# Reading a nanobody interface on a MerR family regulator

The surface this nanobody covers is mostly helical, with a short strand at one edge, and it mixes charged side chains with nonpolar patches. It belongs to a MerR family transcriptional regulator from Bacteroidota, and the sequence may represent just one domain.

Target sequence: MSTTYIKITDFCGSHGIETTYVERLQDYGLISLHDREFIQHEELPRVEKIIRLNREMDINFEGIDVILNLLERIEKLDTDVQKLRNRLNLYE

Starting nanobody: QVQLQESGGGLVQAGGSLRLSCAASGSITSPYYMGWYRQAPGKQRELVAHSSIGGITIYADSVKGRFTISRDNAKNTVYLQMNSLKPEDTAVYYCNALQLVRVSETDSYWGQGTQVTVSS

Predicted structure:
């Protein structure tokens, strides 16, 4: 499948936010936009998480960057633990 | 292996209604988004509607107020109620499911598509 995009105007209208806000997220480096007009649809969960952290929890962009990096590390550790458990089951 | 099974397409007169449904089966657990895209001949695939597991919806402006997306999370099934259909809505409608794999990684699954034809 080719890459599928959502217009930022559709996204912002549904979320009740300004398109300039989403552009600020890109300018800070928290998200990537295609042609400054589109979000890849696979990126929607990440973009929504960033908005929730910033707008609902009042965490600034710098804090969000730290949180996202920590969450990725936690997810990797969980994956590694599951891989180790699977390997132990093979020897039991 | 994830399979998306679409149903409900067909031929309908302008001003009419159709209800699409799509059930996800296989190795899929609580997809983050389920929704619909459409593609008319010679045009790019475009969003129609997405519904997140938390109930947030995204609609294309061209269908807002006429189409309603709904979701049964227990059945991994998404529905699209299409009212006040116009000939411009004629397209193949594709079901999409977006599953989180990691914090920053997703898998996207697509159905085979169902034809919707709106005659004047």
């Amino acid at each position: 499948m080719s890459t599928t995009y959502i217009k930022i105007t559709d996204f912002c209208g549904s979320h009740g936010i300004e398109t300039t806000y989403v552009e600020r997220l890109q300018d800070y480096g928290l998200i990537s936009l295609h042609d400054r007009e589109f979000i890849q649809h696979e990126e929607l969960p990440r973009v929504e998480k960033i908005i929730r952290l910033n707008r609902e929890m009042d965490i600034n962009f710098e804090g969000i960057d730290v949180i996202l990096n920590l969450l990725e590390r936690i997810e990797k550790l969980d994956t590694d633990v599951q891989k180790l458990r699977n390997r132990l089951n093979l020897y039991e | 292996q994830v399979q998306l099974q679409e149903s409900g397409g067909g031929l309908v007169q302008a001003g009419g209604s159709l209800r699409l449904s799509c059930a996800a089966s296989g190795s899929i657990t609580s997809p983050y988004y389920m929704g619909w895209y459409r593609q008319a001949p010679g045009k790019q695939r475009e969003l129609v509607a997405h519904s997140s597991i938390g109930g947030i919806t995204i609609y294309a402006d061209s269908v807002k107020g006429r189409f309603t997306i709904s979701r049964d999370n227990a059945k991994n099934t998404v529905y699209l109620q299409m009212n006040s259909l116009k000939p411009e809505d004629t397209a193949v409608y594709y079901c999409n499911a977006l599953q989180l794999v990691r914090v920053s990684e997703t898998d996207s699954y697509w159905g085979q598509g169902t034809q919707v034809t709106v005659s004047s």

All structures and binding outcomes here are computed, and none has been measured. Residues are numbered sequentially along each chain, without an antibody numbering scheme.

At the outset, the binder's CDR1 lies by target Leu44, Pro45 and Glu48, and its CDR2 by target Ser14 and His15. CDR3 stretches from target His41 to Glu75. Each round makes replacements in the reference, meaning the best design so far, and is judged against it.

## Round 1: Arg102Asn/Ser108Pro

In CDR3, Arg102 rests against target Glu75 and Ser108 hydrogen-bonds to target His41. Is Arg102Asn/Ser108Pro worth synthesizing for tighter binding?

No, it is predicted to bind worse, so the starting design remains the reference. The variant cannot be placed reliably on the target. Proline removes a hydroxyl and constrains the backbone, while asparagine gives up a positive charge near an acid, and either could contribute.

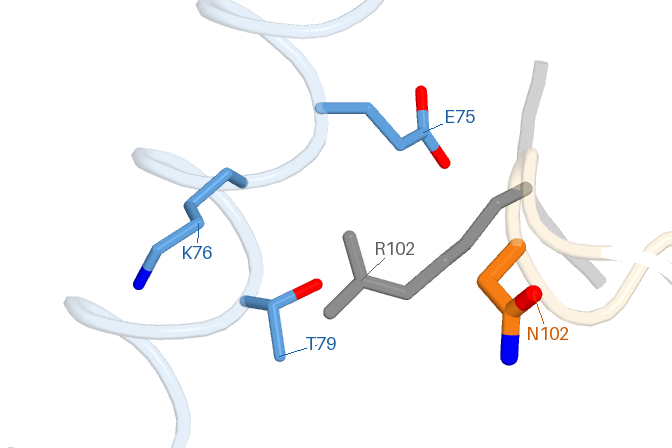
Arg102Asn laid onto the earlier pose near target Glu75, Lys76 and Thr79, with the old side chain gray, the new one orange and target residues blue. Throughout, dashed lines are the polar contacts of just the one model drawn; the text follows the consensus of the predictions, so the two can differ.

## Round 2: Tyr59Arg

Tyr59, in CDR2, only grazes target Asp10 and Ser14. How would you characterize the outcome of Tyr59Arg?

Predicted binding improves, and the variant becomes the reference. Arg59 forms a backbone hydrogen bond with target Ser14, and binder Ser108 gains contact with target Glu42. A backbone bond need not depend on arginine, so the benefit may come from how the loop settles.

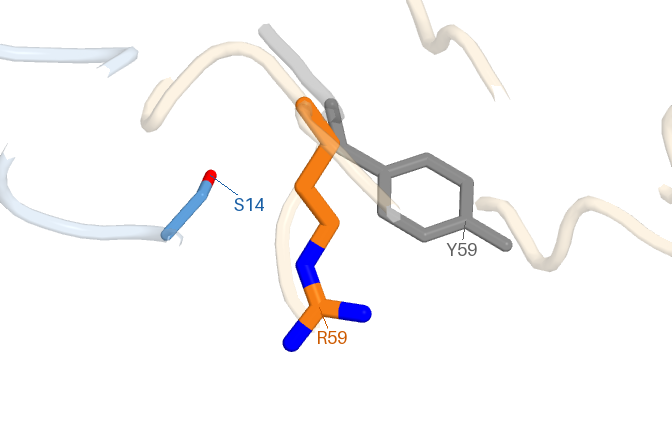
Tyr59Arg beside target Ser14.

## Round 3: Leu100Glu/Arg102Gly

In CDR3, Leu100 leans on target Pro45 and Arg102 on target Glu75. Does Leu100Glu/Arg102Gly help binding, or is it a liability?

It helps in the prediction, and both replacements carry forward. Glu100 keeps the Pro45 contact and adds a salt bridge to target Lys49, while Gly102 hardly reaches Glu75. Binder Tyr33 also gains contact with target Pro45, and binder Leu98 with target Leu44. Charge pairing and a more pliable loop are both plausible causes, and this round cannot separate them.

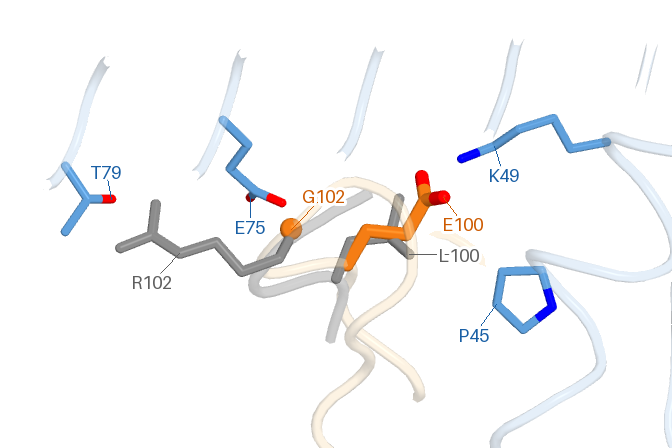
Leu100Glu/Arg102Gly with target Pro45, Lys49, Glu75 and Thr79.

## Round 4: Gly102Pro

The binder's Gly102 makes only glancing contact with target Glu75. Does binding go down after Gly102Pro?

Yes, predicted binding drops sharply, and glycine stays. Pro102 does sit against Glu75, but neighboring binder Val103 loses its backbone hydrogen bond to that residue and its contact with target Glu72. The rigid ring probably forces the loop into a less suitable shape.

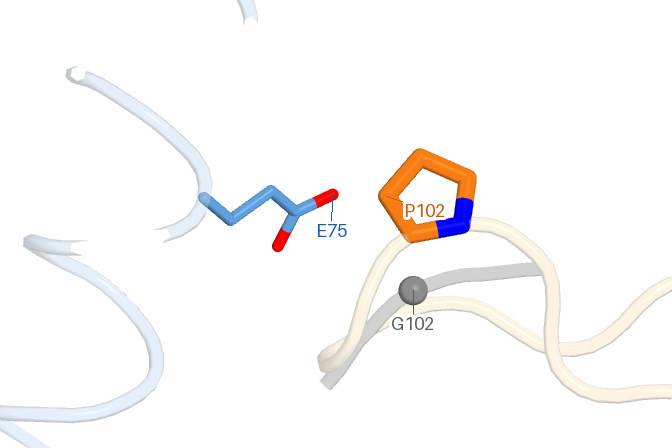
Gly102Pro next to target Glu75.

## Round 5: Ile58Arg/Glu100Asp

Ile58, in CDR2, nestles among target Phe11, Ser14, His15 and Leu44, while binder Glu100 touches target Pro45 and pairs with Lys49. Does binding rise after Ile58Arg/Glu100Asp?

No, it is computed to fall steeply, and the reference holds. No dependable bound arrangement emerges. Arginine brings a charge to a partly nonpolar patch, and the shorter aspartate may struggle to reach the lysine, but neither is tested alone.

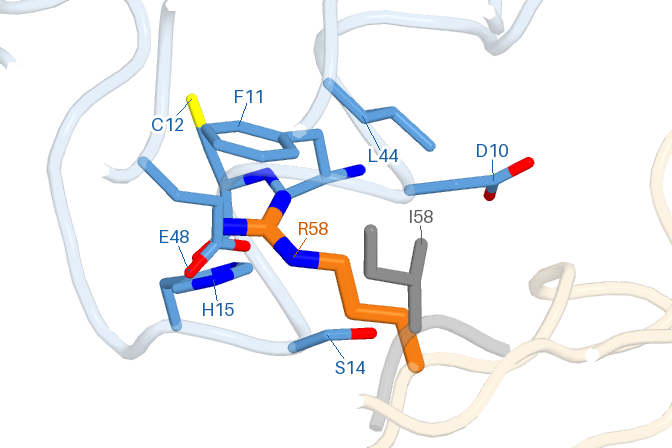
Ile58Arg laid onto the earlier pose, amid target residues including Phe11, Ser14, His15 and Leu44.

## Round 6: Asn96Ile/Gly102Ala

In CDR3, Asn96 brushes target His41 and Gly102 brushes target Glu75. Would Asn96Ile/Gly102Ala be worth making for a tighter binder?

No, it is expected to bind far worse and is dropped. Its position on the target is uncertain, and such light original contacts do not explain the loss. Both replacements could disturb the shape of CDR3.

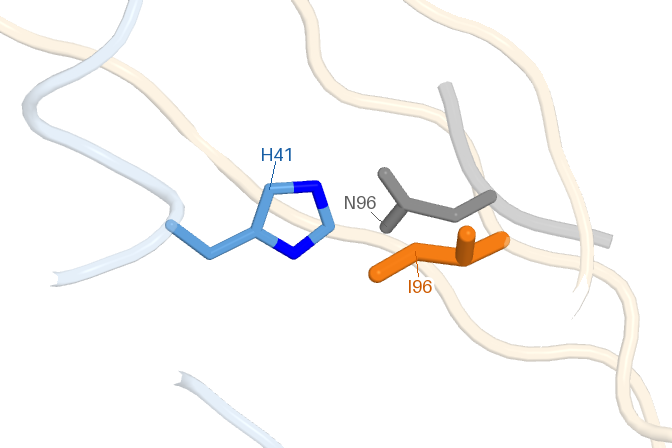
Asn96Ile near target His41.

## Round 7: Ser104Val/Ser108Val

In CDR3, Ser104 hydrogen-bonds to target Arg46 and Glu72. Ser108 bonds to target His41 and lies against both it and Glu42. What is the binding outcome of Ser104Val/Ser108Val?

Modelled binding is severely impaired, so both serines stay. Val104 still touches Glu72 and Val108 touches His41, but the hydrogen bonds are gone. Binder Ile58 also loses target His15, and binder Thr106 loses target Pro45. These polar sites seem to suit small hydroxyl side chains, though the share of each is unknown.

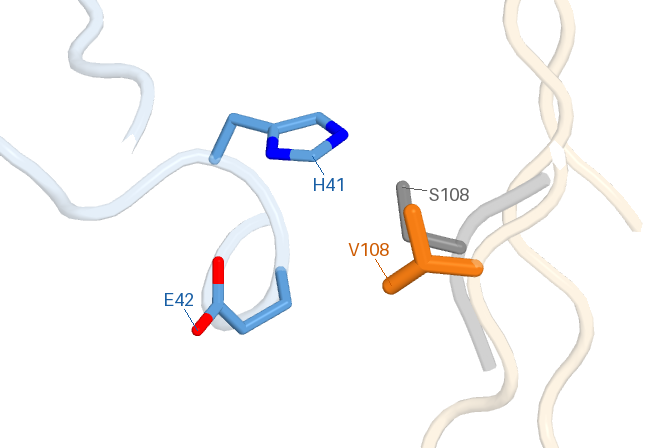
Ser108Val with target His41 and Glu42.

## Round 8: Tyr32Glu/Arg59Lys/Ser108Leu

Tyr32, in CDR1, skims target Arg52. Binder Arg59 has its backbone bond with target Ser14, and binder Ser108 engages target His41 and Glu42. Is Tyr32Glu/Arg59Lys/Ser108Leu an asset or a liability?

It is a major predicted liability and is set aside. The model finds no convincing placement. Leucine cannot supply the serine's hydroxyl bond, which makes it one suspect among the three replacements.

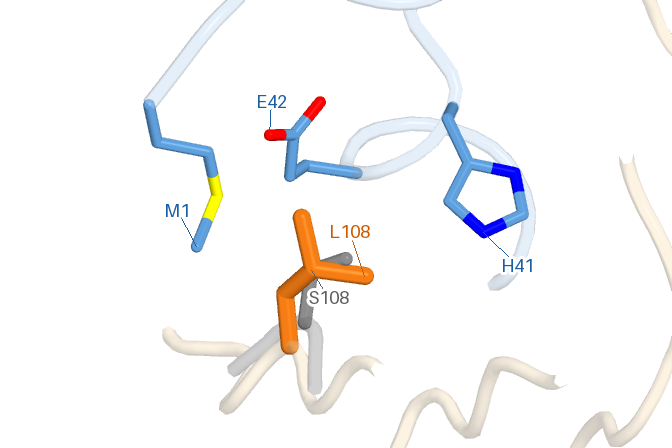
Ser108Leu near target Met1, His41 and Glu42.

## Round 9: Tyr33Thr/Ser104Ile/Ser108Asp

Tyr33, in CDR1, covers target Leu44 and Pro45 and hydrogen-bonds to Glu48. Binder Ser104 bonds to target Arg46 and Glu72, and binder Ser108 meets target His41 and Glu42. Does Tyr33Thr/Ser104Ile/Ser108Asp weaken binding?

Yes, greatly, according to the prediction, and the reference is unchanged. Thr33 scarcely reaches Leu44. Ile104 touches Glu72 and makes a backbone bond with target Glu75 but loses the serine's bonds, while binder Val103 loses Glu72. Asp108 keeps a bond to His41 yet puts negative charge beside Glu42. Lost aromatic coverage, lost polar bonds and repulsion may all contribute.

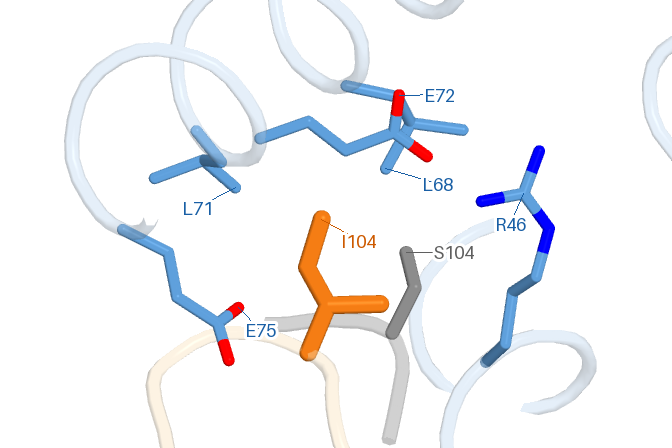
Ser104Ile among target Arg46, Leu68, Leu71, Glu72 and Glu75.

## Round 10: Thr106Lys

Thr106, in CDR3, sits against target Glu42 and Pro45. Does binding increase with Thr106Lys?

No, predicted binding falls a long way, and threonine is kept. Lys106 retains only the Pro45 contact and forms no salt bridge with Glu42. Binder Leu98 loses target Leu44, and binder Ser104 loses its bond to target Glu72. A compact, uncharged residue probably seats this loop better.

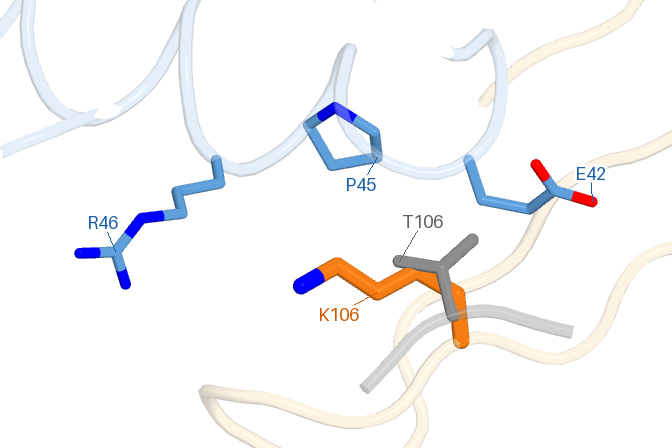
Thr106Lys with target Glu42, Pro45 and Arg46.

## Round 11: Tyr33Trp/Ile58Thr/Leu98Ile

Binder Tyr33 contacts target Leu44, Pro45 and Glu48, and binder Ile58 contacts target Phe11, Ser14, His15 and Leu44. Leu98, in CDR3, lies against target His41 and Leu44. Does Tyr33Trp/Ile58Thr/Leu98Ile merit synthesis if the goal is tighter binding?

No, its computed binding is much poorer, and it goes no further. No trustworthy complex is obtained. All three original residues meet Leu44, so changing their size, polarity and branching together may spoil a shared fit.

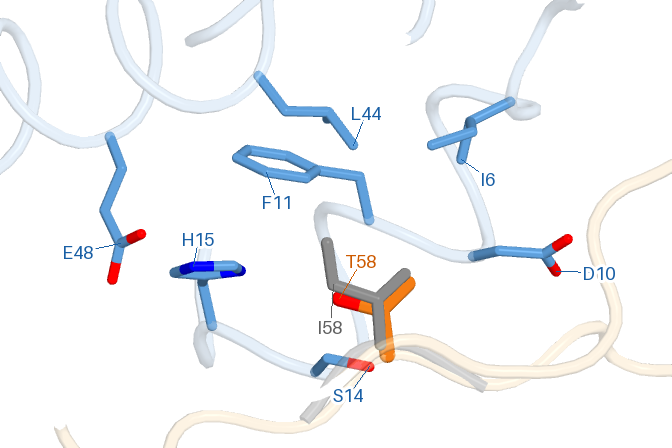
Ile58Thr amid target residues including Phe11, Ser14, His15 and Leu44.

## Round 12: Val103Met

Val103, in CDR3, presses against target Leu71 and Glu72 and makes backbone hydrogen bonds with target Lys49 and Glu75. How does Val103Met affect binding?

Predicted binding is impaired, so valine remains. Met103 holds on to Leu71 alone. Binder Ser104 loses its bond to Glu72, and binder Thr106 loses target Pro45. The longer side chain likely shifts the loop away from its partners.

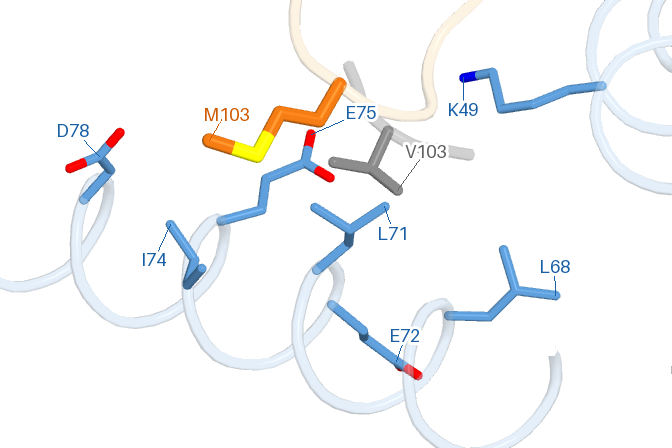
Val103Met surrounded by target residues including Lys49, Leu71, Glu72 and Glu75.

## Round 13: Ser108Lys

Binder Ser108 hydrogen-bonds to target His41 and fits against it and Glu42. Does Ser108Lys help binding or hurt it?

It hurts badly in the model, and serine stays. The variant has no well-defined position on the target, despite the acid nearby. This round isolates position 108, and it suggests a need for a small, uncharged polar residue, consistent with the earlier proline, valine, leucine and aspartate variants.

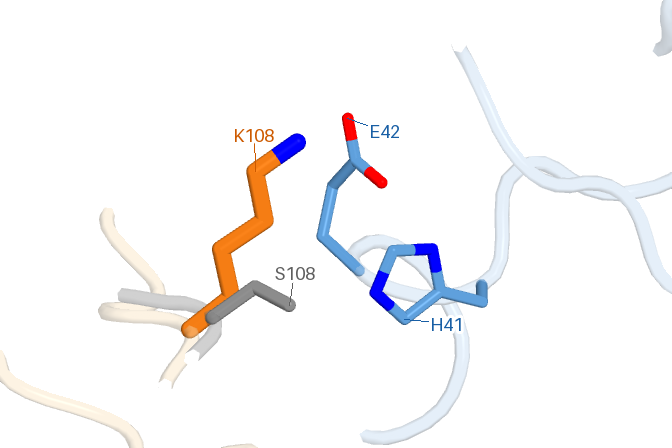
Ser108Lys beside target His41 and Glu42.

## Round 14: Ser30Ile/Ser52His/Arg59Tyr

Ser30 in CDR1 and Ser52 in CDR2 have no consistent target contact, while binder Arg59 makes a backbone bond with target Ser14. Does binding decline after Ser30Ile/Ser52His/Arg59Tyr?

No, it is predicted to go up, and this variant becomes the reference. Ile30 makes no lasting contact, His52 lightly touches target Glu48 and Arg52, and binder Ile58 loses target His15. The restored Tyr59 keeps the Ser14 bond, so that bond does not require arginine. These contacts do not explain the gain, and no single replacement can be credited.

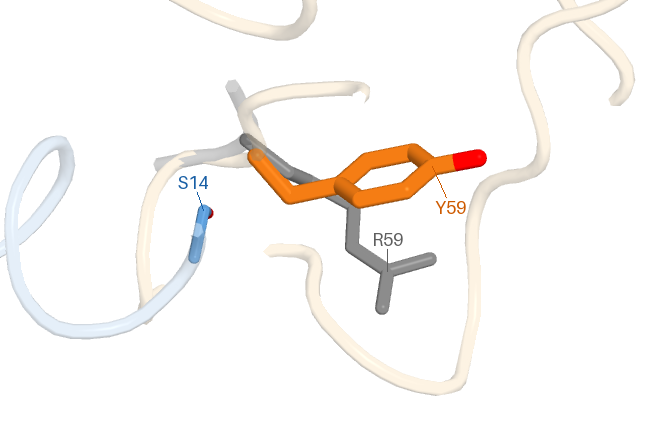
Arg59Tyr beside target Ser14.

## Round 15: Tyr33Asn/Asn96Tyr/Thr106Asp

Binder Tyr33 now lies across target Leu44, Pro45 and Glu48. Binder Asn96 just reaches target His41, and binder Thr106 rests on target Pro45. Does binding strengthen with Tyr33Asn/Asn96Tyr/Thr106Asp?

No, it is expected to weaken greatly, and the reference stands. The binder's placement becomes unreliable. Losing a broad ring at 33, adding bulk at 96 and introducing charge at 106 are all possible causes.

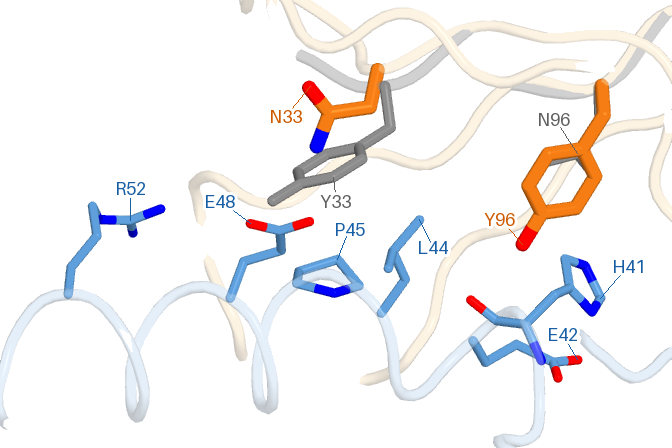
Tyr33Asn and Asn96Tyr laid onto the earlier pose, near target residues including His41, Leu44, Pro45 and Glu48.

## Round 16: Ile28Ser

Ile28, in CDR1, has no persistent contact with the target. Is Ile28Ser worth making in pursuit of tighter binding?

Probably not, since predicted binding looks about the same, and the reference keeps isoleucine. Ser28 also stays clear of the target, which likely explains the indifference.

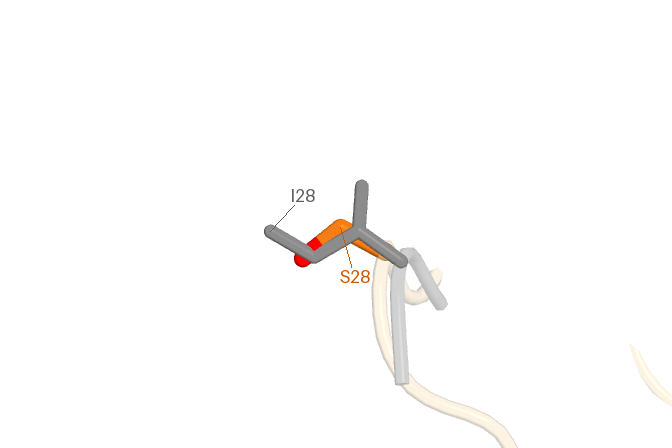
Ile28Ser, with no target residue close enough to be drawn.

## What this target wants from a binder

The best design comes from round 14 and differs from the start by Ser30Ile/Ser52His/Leu100Glu/Arg102Gly. It is predicted to bind far better than the starting nanobody, although confidence in its modelled interface is only moderate.

Final nanobody: QVQLQESGGGLVQAGGSLRLSCAASGSITIPYYMGWYRQAPGKQRELVAHSHIGGITIYADSVKGRFTISRDNAKNTVYLQMNSLKPEDTAVYYCNALQEVGVSETDSYWGQGTQVTVSS

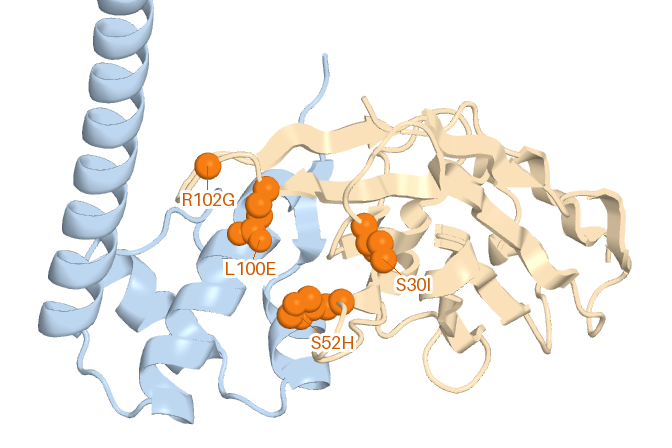
The final complex, with the target pale blue, the binder pale orange and side chains that differ from the start as orange spheres.

The predictions favor nonpolar coverage of target Leu44, Pro45 and Phe11, supplied by the binder's aromatic Tyr33 and aliphatic Ile58 and Leu98. These positions change only in combinations, so their individual importance is inferred. Binder Tyr37, Arg45 and Trp110 meet target Thr4 at the edge and remain untested.

In CDR3, the favored pattern is a glutamate at 100 that reaches target Lys49, a flexible glycine at 102, a compact valine at 103 against target Leu71, and threonine at 106 against target Pro45. Small hydroxyl side chains suit 104, facing target Arg46 and Glu72, and 108, facing target His41. In CDR2, either tyrosine or arginine at 59 can support the backbone bond with target Ser14.

The clearest things to avoid, each predicted to weaken binding on its own, are proline at 102, methionine at 103 and lysine at 106 or 108. On this surface, the predictions favor preserving the close fit of CDR3 over adding a long positive side chain just because an acid lies nearby.